# Recognizing a hydrophobic surface on an S24 family peptidase

The target, an S24 family peptidase from an unclassified Paenibacillus, offers a site built from a helix rich in nonpolar side chains and a neighboring patch of strands and loops. The chemical problem is to cover these oily surfaces while accommodating the polar groups scattered among them. The starting binder is a 79-residue minibinder with three helices.

Target sequence: MPCNSPFLKILYQIISSWRRNMGKFSYRATDNSMSGDRIYIGDVLIIEETQSYLPNEICAIANQSDISMLEFRRVEETETGHRLKASNIEIKEEIREHVIIVGRVVMAYRTP

Starting binder: QSFYEKNFAELLRILKEAKEEMKEELEELEESEEKSSKSVFLKQLLSNLLKFIENASEEEMEKNMYVIFAIISKIIDLA

A model of the two together, with the target as the first chain:
């Protein structure tokens, strides 16, 4: 895995530490994209860091335009990209060539 | 959460060092004639990550390290 690029060497240093320490984190939902799964704005989501997922799982996806916000979709691999499905009927299915999977939702709950 | 709190100063140091390498890589990509979707996406990722690192507070950096690592992992895969 070593490479001669100083750029890649530094990135590998960061990533090797992260990969050994992946865990869970919480995130407060900012939209109703997964309302068909009864996940609504303000709900607390527990996300397991991973890039492994099944088509029926809800993935947390990086929003590269706003790193502080996550998108939530079910994700299927296609021949040339990824099919992203929300469970909110108002949100149309999207085909996206590149996605950045942060993790998967393992629990959701509403705070009082 | 605990991992990031215990190691935040070291992670931040390494990330700031990586920032200069990311700037150099972005400059090389801008000079390249390659127009593949992979190359376009990589340029977008580097540019957006650099903007975040340059403008975010340490609190914002700590809160979003999960996303930052996922982006860096993707950059490695694309490079």
């Amino acid at each position: 895995m070593p490479c001669n690029s100083p750029f890649l060497k530094i990135l590998y240093q960061i990533i090797s530490s992260w990969r050994r320490n992946m865990g869970k984190f919480s995130y407060r939902a900012t939209d109703n994209s997964m309302s068909g799964d009864r996940i609504y704005i303000g709900d607390v989501l527990i996300i397991e860091e991973t890039q492994s997922y099944l088509p029926n799982e809800i993935c947390a996806i990086a929003n590269q335009s706003d790193i502080s916000m996550l998108e939530f979709r079910r994700v299927e691999e296609t021949e040339t990209g990824h099919r992203l499905k929300a469970s909110n009927i108002e949100i149309k299915e999207e085909i996206r060539e590149h996605v950045i999977i942060v993790g998967r939702v393992v629990m959701a709950y509403r705070t009082p | 959460q605990s991992f990031y709190e215990k190691n935040f100063a070291e992670l931040l140091r390494i990330l700031k060092e990586a920032k200069e390498e990311m700037k150099e890589e972005l400059e090389e990509l801008e000079e390249s004639e390659e127009k593949s979707s992979k190359s376009v996406f990589l340029k977008q990722l580097l540019s957006n990550l650099l903007k975040f690192i340059e403008n975010a507070s340490e609190e914002e950096m700590e809160k979003n390290m999960y996303v930052i690592f996922a982006i860096i992992s993707k950059i490695i895969d694309l490079a």

All structures and outcomes here come from computation, and none is measured in an assay. Each candidate is made from the running best and compared with it.

## Along the third helix

If L78G is engineered into this binder, the target is predicted to find it an essentially unchanged partner. L78, late in the third helix, only grazes target H98, and glycine keeps no steady contact. Binder Y66, A70 and K74 also lose some packing, apparently at little cost. The starting design remains the running best.

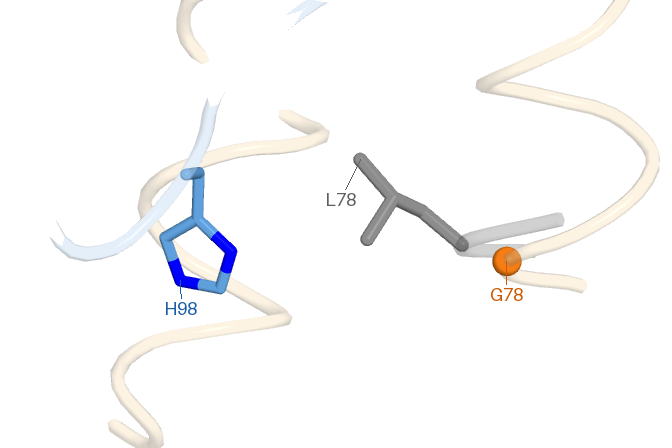
L78G near target H98, with the old side chain gray, the new one orange and target residues blue. Dashes in these pictures mark polar contacts in a single prediction; the text goes by what most predictions agree on, which may be fewer bonds.

In the model, I75L renders the binder no more or less sticky toward the target. Moving the side-chain branch ends the packing against target F7, while binder F69 picks up target I15. The F7 contact from this position seems dispensable, and the mutation is not kept.

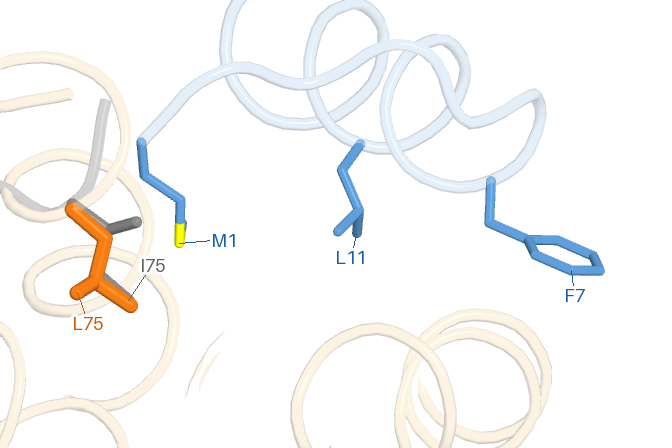
I75L beside target M1, F7 and L11.

The bottom line on A70V with I71E is much poorer predicted binding. Binder A70 ordinarily rests on target V102 and I71 on target I67, but the variant cannot be placed on the target with confidence. Burying a carboxylate among nonpolar groups is costly, and valine may crowd the space that alanine fills. Either could be responsible, and both are dropped.

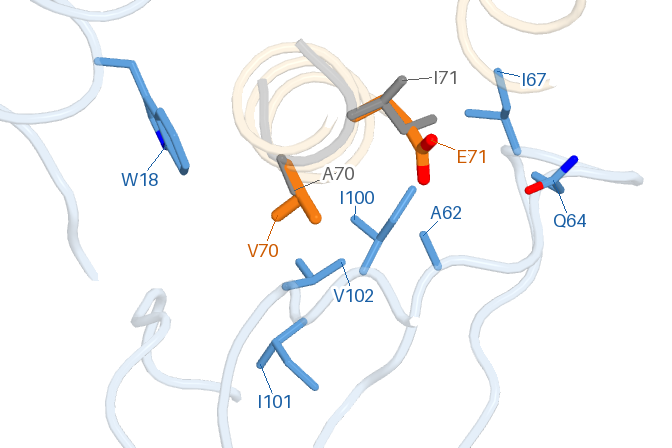
A70V and I71E, laid onto the earlier design's pose, with target I67, I100 and V102 among the residues drawn.

Together, V67F and I71L strongly destabilize the modelled complex. Binder F67 retains target I67 and adds A62, while L71 trades target I67 for I100. Elsewhere, binder Y66 loses target E49 and S73 loses target W18. Both replacements are hydrophobic, so their rejection suggests that shape matters here as well as oiliness.

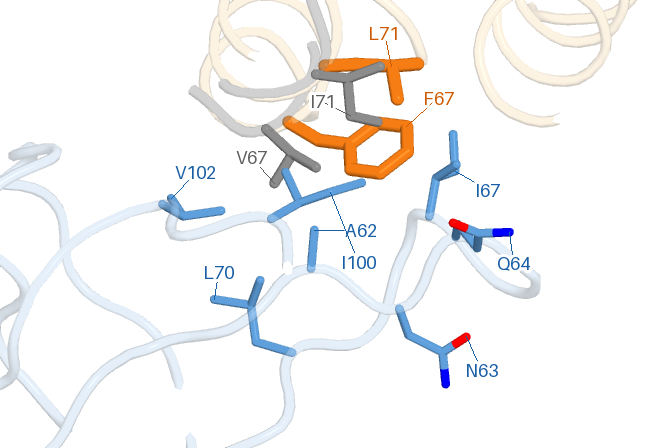
V67F and I71L near target A62, I67, I100 and V102.

## Facing the target's helix

The affinity of the L45M and S73F variant is predicted to stay level with the running best. In the second helix, methionine covers target Q64 and I100 just as leucine does. F73 keeps target I15 and reaches Q51, but gives up packing on W18 and serine's hydrogen bond to R19. Binder Y4 also loses its hydrogen bonds to target W18 and E49. Gains and losses may cancel, and neither mutation is retained.

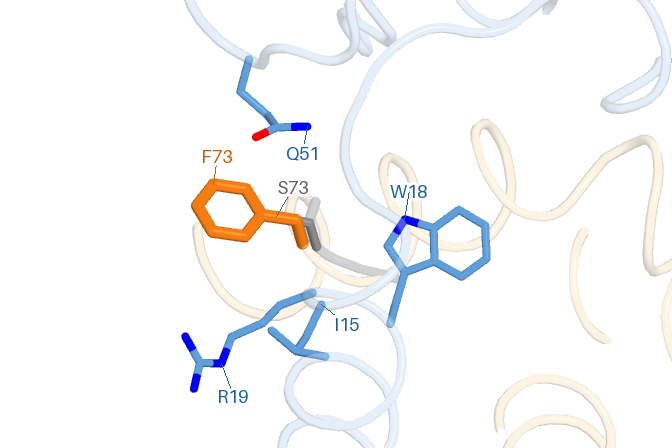
S73F among target I15, W18, R19 and Q51.

With A79L built in, the target is expected to find the binder much the same partner. The terminal alanine hardly reaches target L8, whereas leucine lies against both F7 and L8. Packing from a chain end, which is often mobile, may be worth little. Alanine stays.

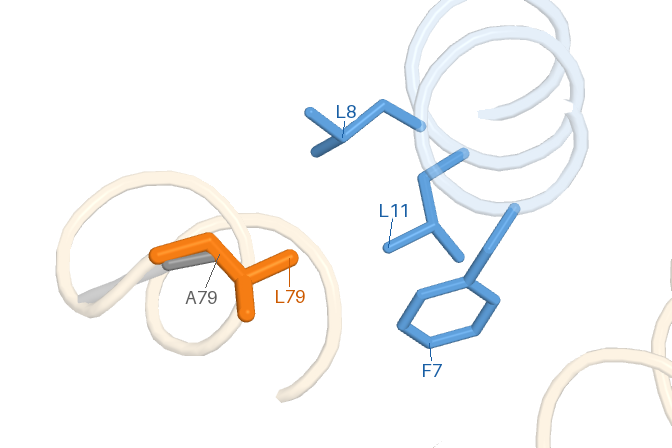
A79L beside target F7, L8 and L11.

E21F leaves the binder, by prediction, about as sticky as before. This first-helix glutamate already lies against target F7 and I10, and the ring adds P6. An aromatic group looks well suited to those neighbors, but binder Y4 again loses its hydrogen bonds, and no net benefit emerges. The mutation is set aside.

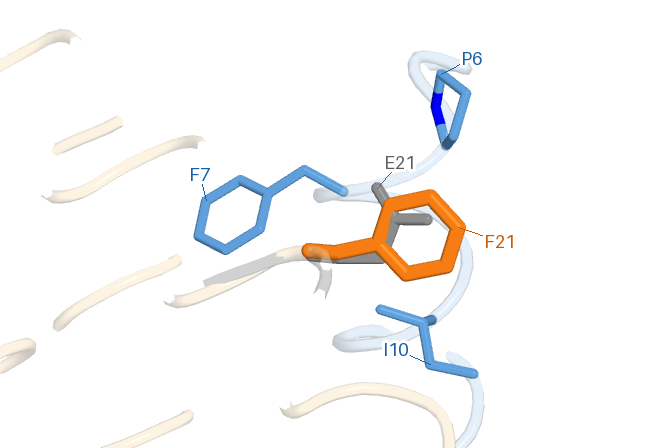
E21F against target P6, F7 and I10.

For S73N, the computed bottom line is that binding is unaffected. Asparagine keeps target I15 but loses the W18 packing and the R19 hydrogen bond, while the first helix makes new contacts with target I10, I14 and W18. Serine stays, although its bond to R19 appears nonessential in this background.

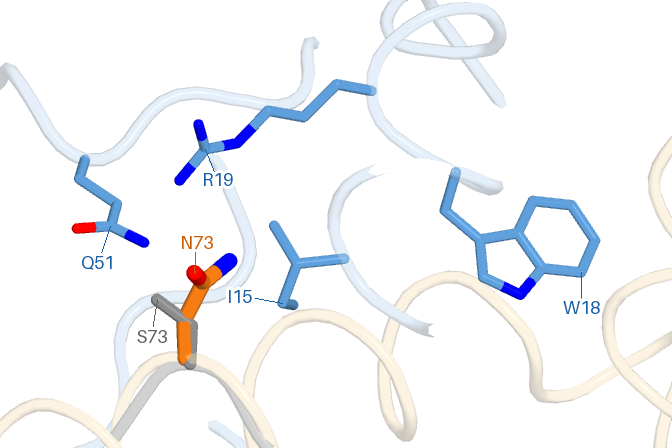
S73N among target I15, W18, R19 and Q51.

A79G leaves the stability of the predicted complex about unchanged. A faint touch on target L8 gives way to an equally faint one on M1. With glycine, alanine and leucine all comparable, the last residue seems to contribute little, and the starting design remains the running best.

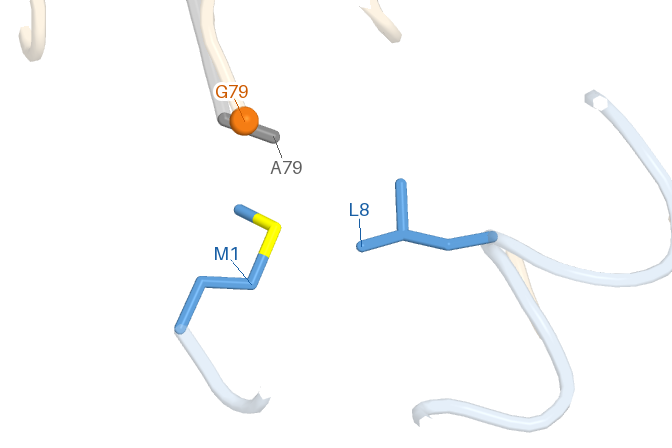
A79G near target M1 and L8.

## The two ends of the third helix

With Y66P and I75K, the modelled affinity probably rises above the running best. Proline keeps tyrosine's contact with target F25 but loses E49. Lysine leaves target F7 and hydrogen bonds to Y12, and binder I14 shifts from target I14 to I10 and L11.

Proline is often comfortable in a helix's first turn, where its missing amide hydrogen matters little, and lysine can reach a tyrosine hydroxyl that isoleucine cannot bond with. Either may help, but their effects are not separated. Both are carried forward in the new running best.

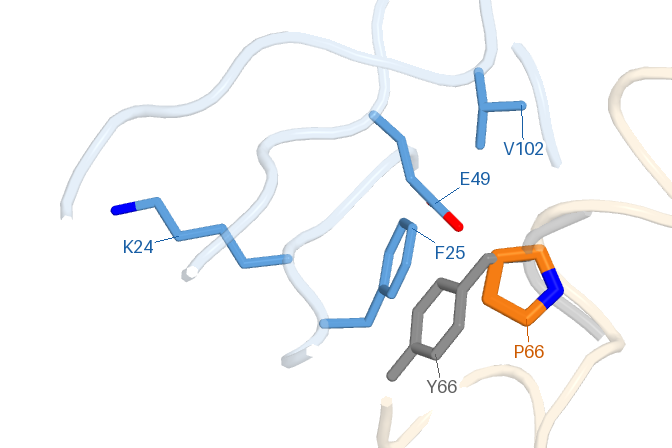
Y66P near target K24, F25, E49 and V102.

If M65K is added, the target is predicted to find the binder a tighter partner. Neither methionine nor lysine makes a steady target contact from this spot near the start of the third helix, so direct contacts do not explain the gain. The effect may be indirect, through the seating of the first helix: binder N7 gains a hydrogen bond to the backbone of target I14, and E10 packs against that residue, while F3 and Y4 lose contacts with target W18. M65K joins the running best.

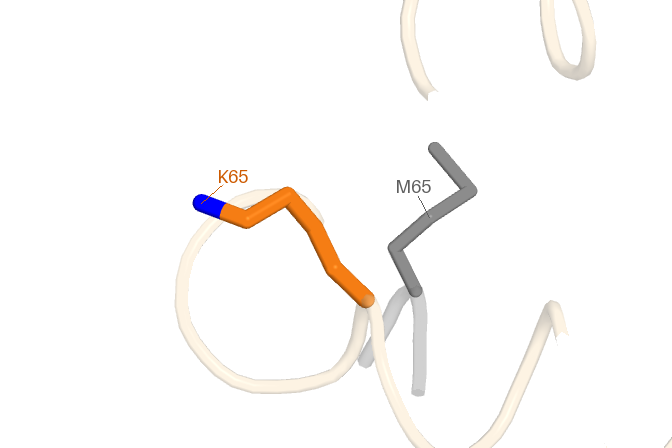
M65K, with no target residue close enough to be drawn.

## Between the target's helix and strands

F69A with I71Y renders the modelled binder less sticky toward the target. Alanine still touches target W18, though it has far less surface to offer than a ring. Y71 keeps target I67 and I100, adds A62 and hydrogen bonds to the backbone of N63. Meanwhile, binder N7 loses its bond to the target backbone. The extra contacts at position 71 do not ensure a better fit, and the pair is discarded.

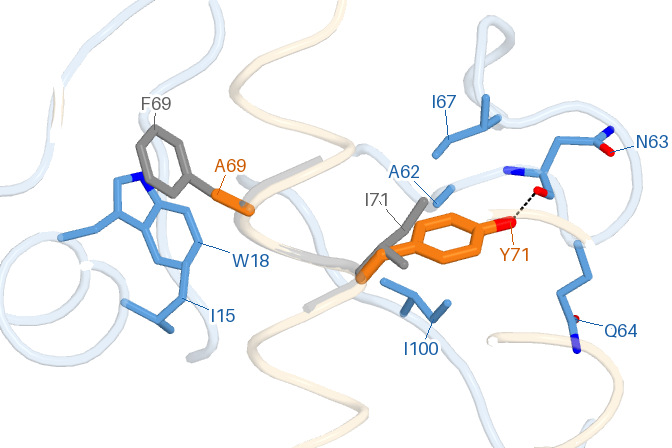
I71Y and F69A with target W18, A62, N63, I67 and I100.

The bottom line on N48K with I71Y is poorer predicted binding. Binder N48, in the second helix, bonds to the backbone of target Q64 and lies against I67, whereas lysine only brushes Q64 and S65. Binder Q44 loses its hold on target Q64 too. Tyrosine again adds target A62, this time without the N63 bond. Its presence in both weaker pairs casts suspicion on its bulk, but the lost hydrogen bonds could matter as much. Neither mutation is kept.

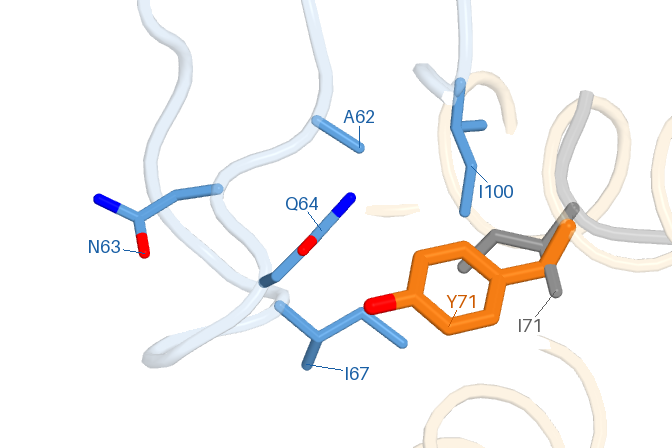
I71Y among target A62, N63, Q64, I67 and I100.

I76V leaves the computed complex about as stable as before. One carbon shorter, valine keeps target L11 and Y12 but no longer reaches I15, and binder A79 settles against target L8. This patch seems to tolerate a smaller branched side chain, though isoleucine is retained.

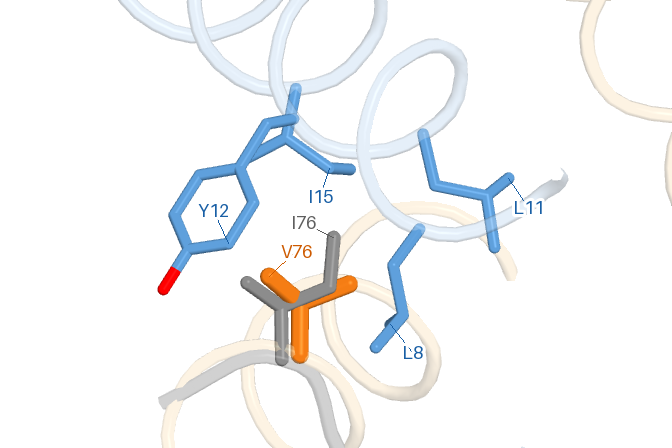
I76V against target L8, L11, Y12 and I15.

The predicted affinity of the Y4T and S73I variant probably sinks far below the running best. Binder Y4 lies against target W18 and E49 and hydrogen bonds to the latter, while threonine scarcely reaches W18 and N21. I73 replaces serine's hydrogen bonds to target R19 and Q51 with packing alone.

Earlier candidates tolerate other residues at position 73, and also the loss of Y4's hydrogen bonds, which points tentatively to the missing ring. Those candidates have a different background, however, and isoleucine may itself fit badly. Both mutations are rejected.

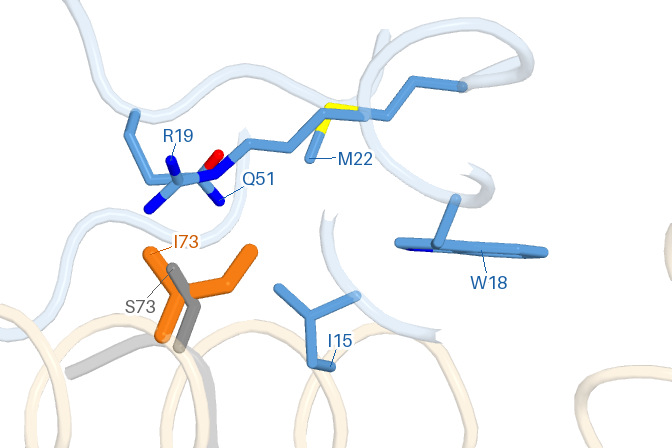
S73I among target I15, W18, R19, M22 and Q51.

If F69I and I76M are introduced together, the target is expected to find the binder a looser partner. I69 keeps target W18 and adds I15, but M76 retains only Y12, giving up L11 and I15. Binder Y4 also parts from target E49. Losing the aromatic ring or the compact branched side chain could each loosen the fit to the target's helix, and the running best stands.

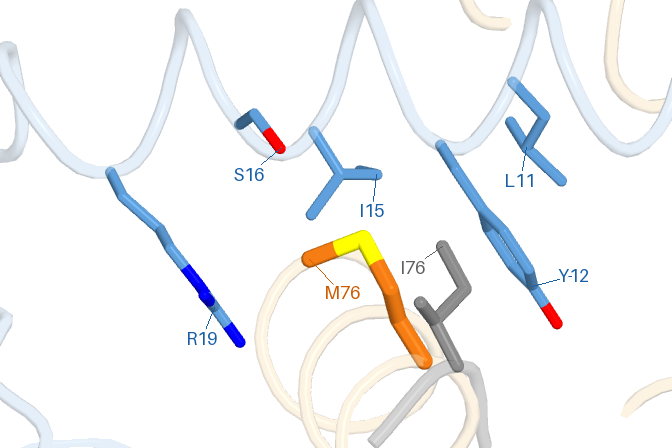
I76M near target L11, Y12, I15, S16 and R19.

E10K with P66F makes the binder less sticky in the prediction. Lysine packs on target I14 as glutamate does, despite the reversed charge. Binder P66 touches both target F25 and E49 in the running best, but phenylalanine keeps only F25. Binder V67 moves from target I67 to L70, and N7 loses its backbone bond. A ring at position 66 may displace its neighbors, although the charge reversal cannot be excluded. Neither mutation is kept.

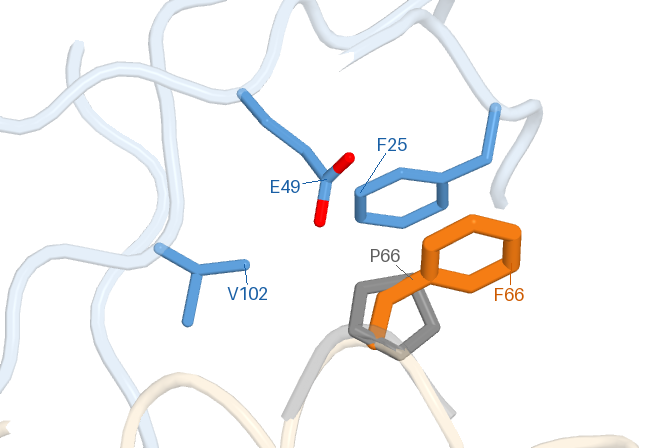
P66F near target F25, E49 and V102.

## The interface as a whole

The best design carries M65K, Y66P and I75K. Its modelled interface is confident, and it is predicted to bind far better than the start.

Final binder: QSFYEKNFAELLRILKEAKEEMKEELEELEESEEKSSKSVFLKQLLSNLLKFIENASEEEMEKNKPVIFAIISKKIDLA

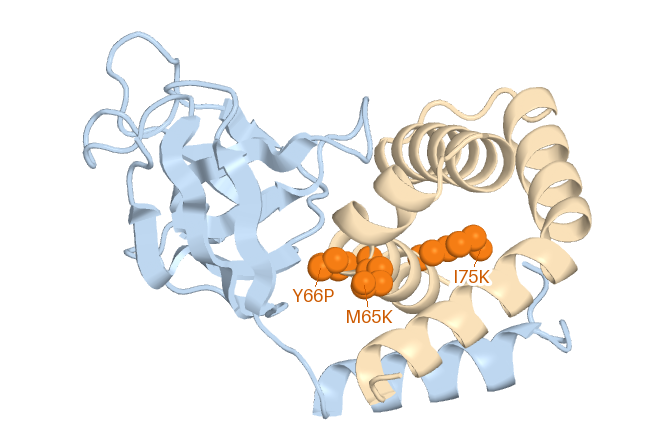
The final complex, with the target pale blue, the binder pale orange and the side chains that differ from the start as orange spheres.

The predictions favor a closely fitted nonpolar core. Binder V67, A70 and I71 cover target I67, I100 and V102, and every candidate that alters them fares worse, though always with two mutations at once. Against the target's helix, the favored arrangement has aromatic rings at binder positions 4 and 69 for W18, and branched aliphatic side chains at 14, 72 and 76 for the stretch from F7 to I15. Valine also serves at 76.

Around that core, the models favor keeping the polar contacts of binder N7, Q44 and N48 with the target backbone, and the final design also has a salt bridge from binder D77 to target R19. They prefer lysine to methionine at binder position 65, and proline at 66 paired with lysine at 75. Positions 21, 78 and 79 appear permissive, as does 73 in the starting background.

What the predictions discourage is added bulk or charge at binder positions 67, 70 and 71, removal of the rings facing target W18, and the assumption that an extra hydrophobic contact must mean a better fit.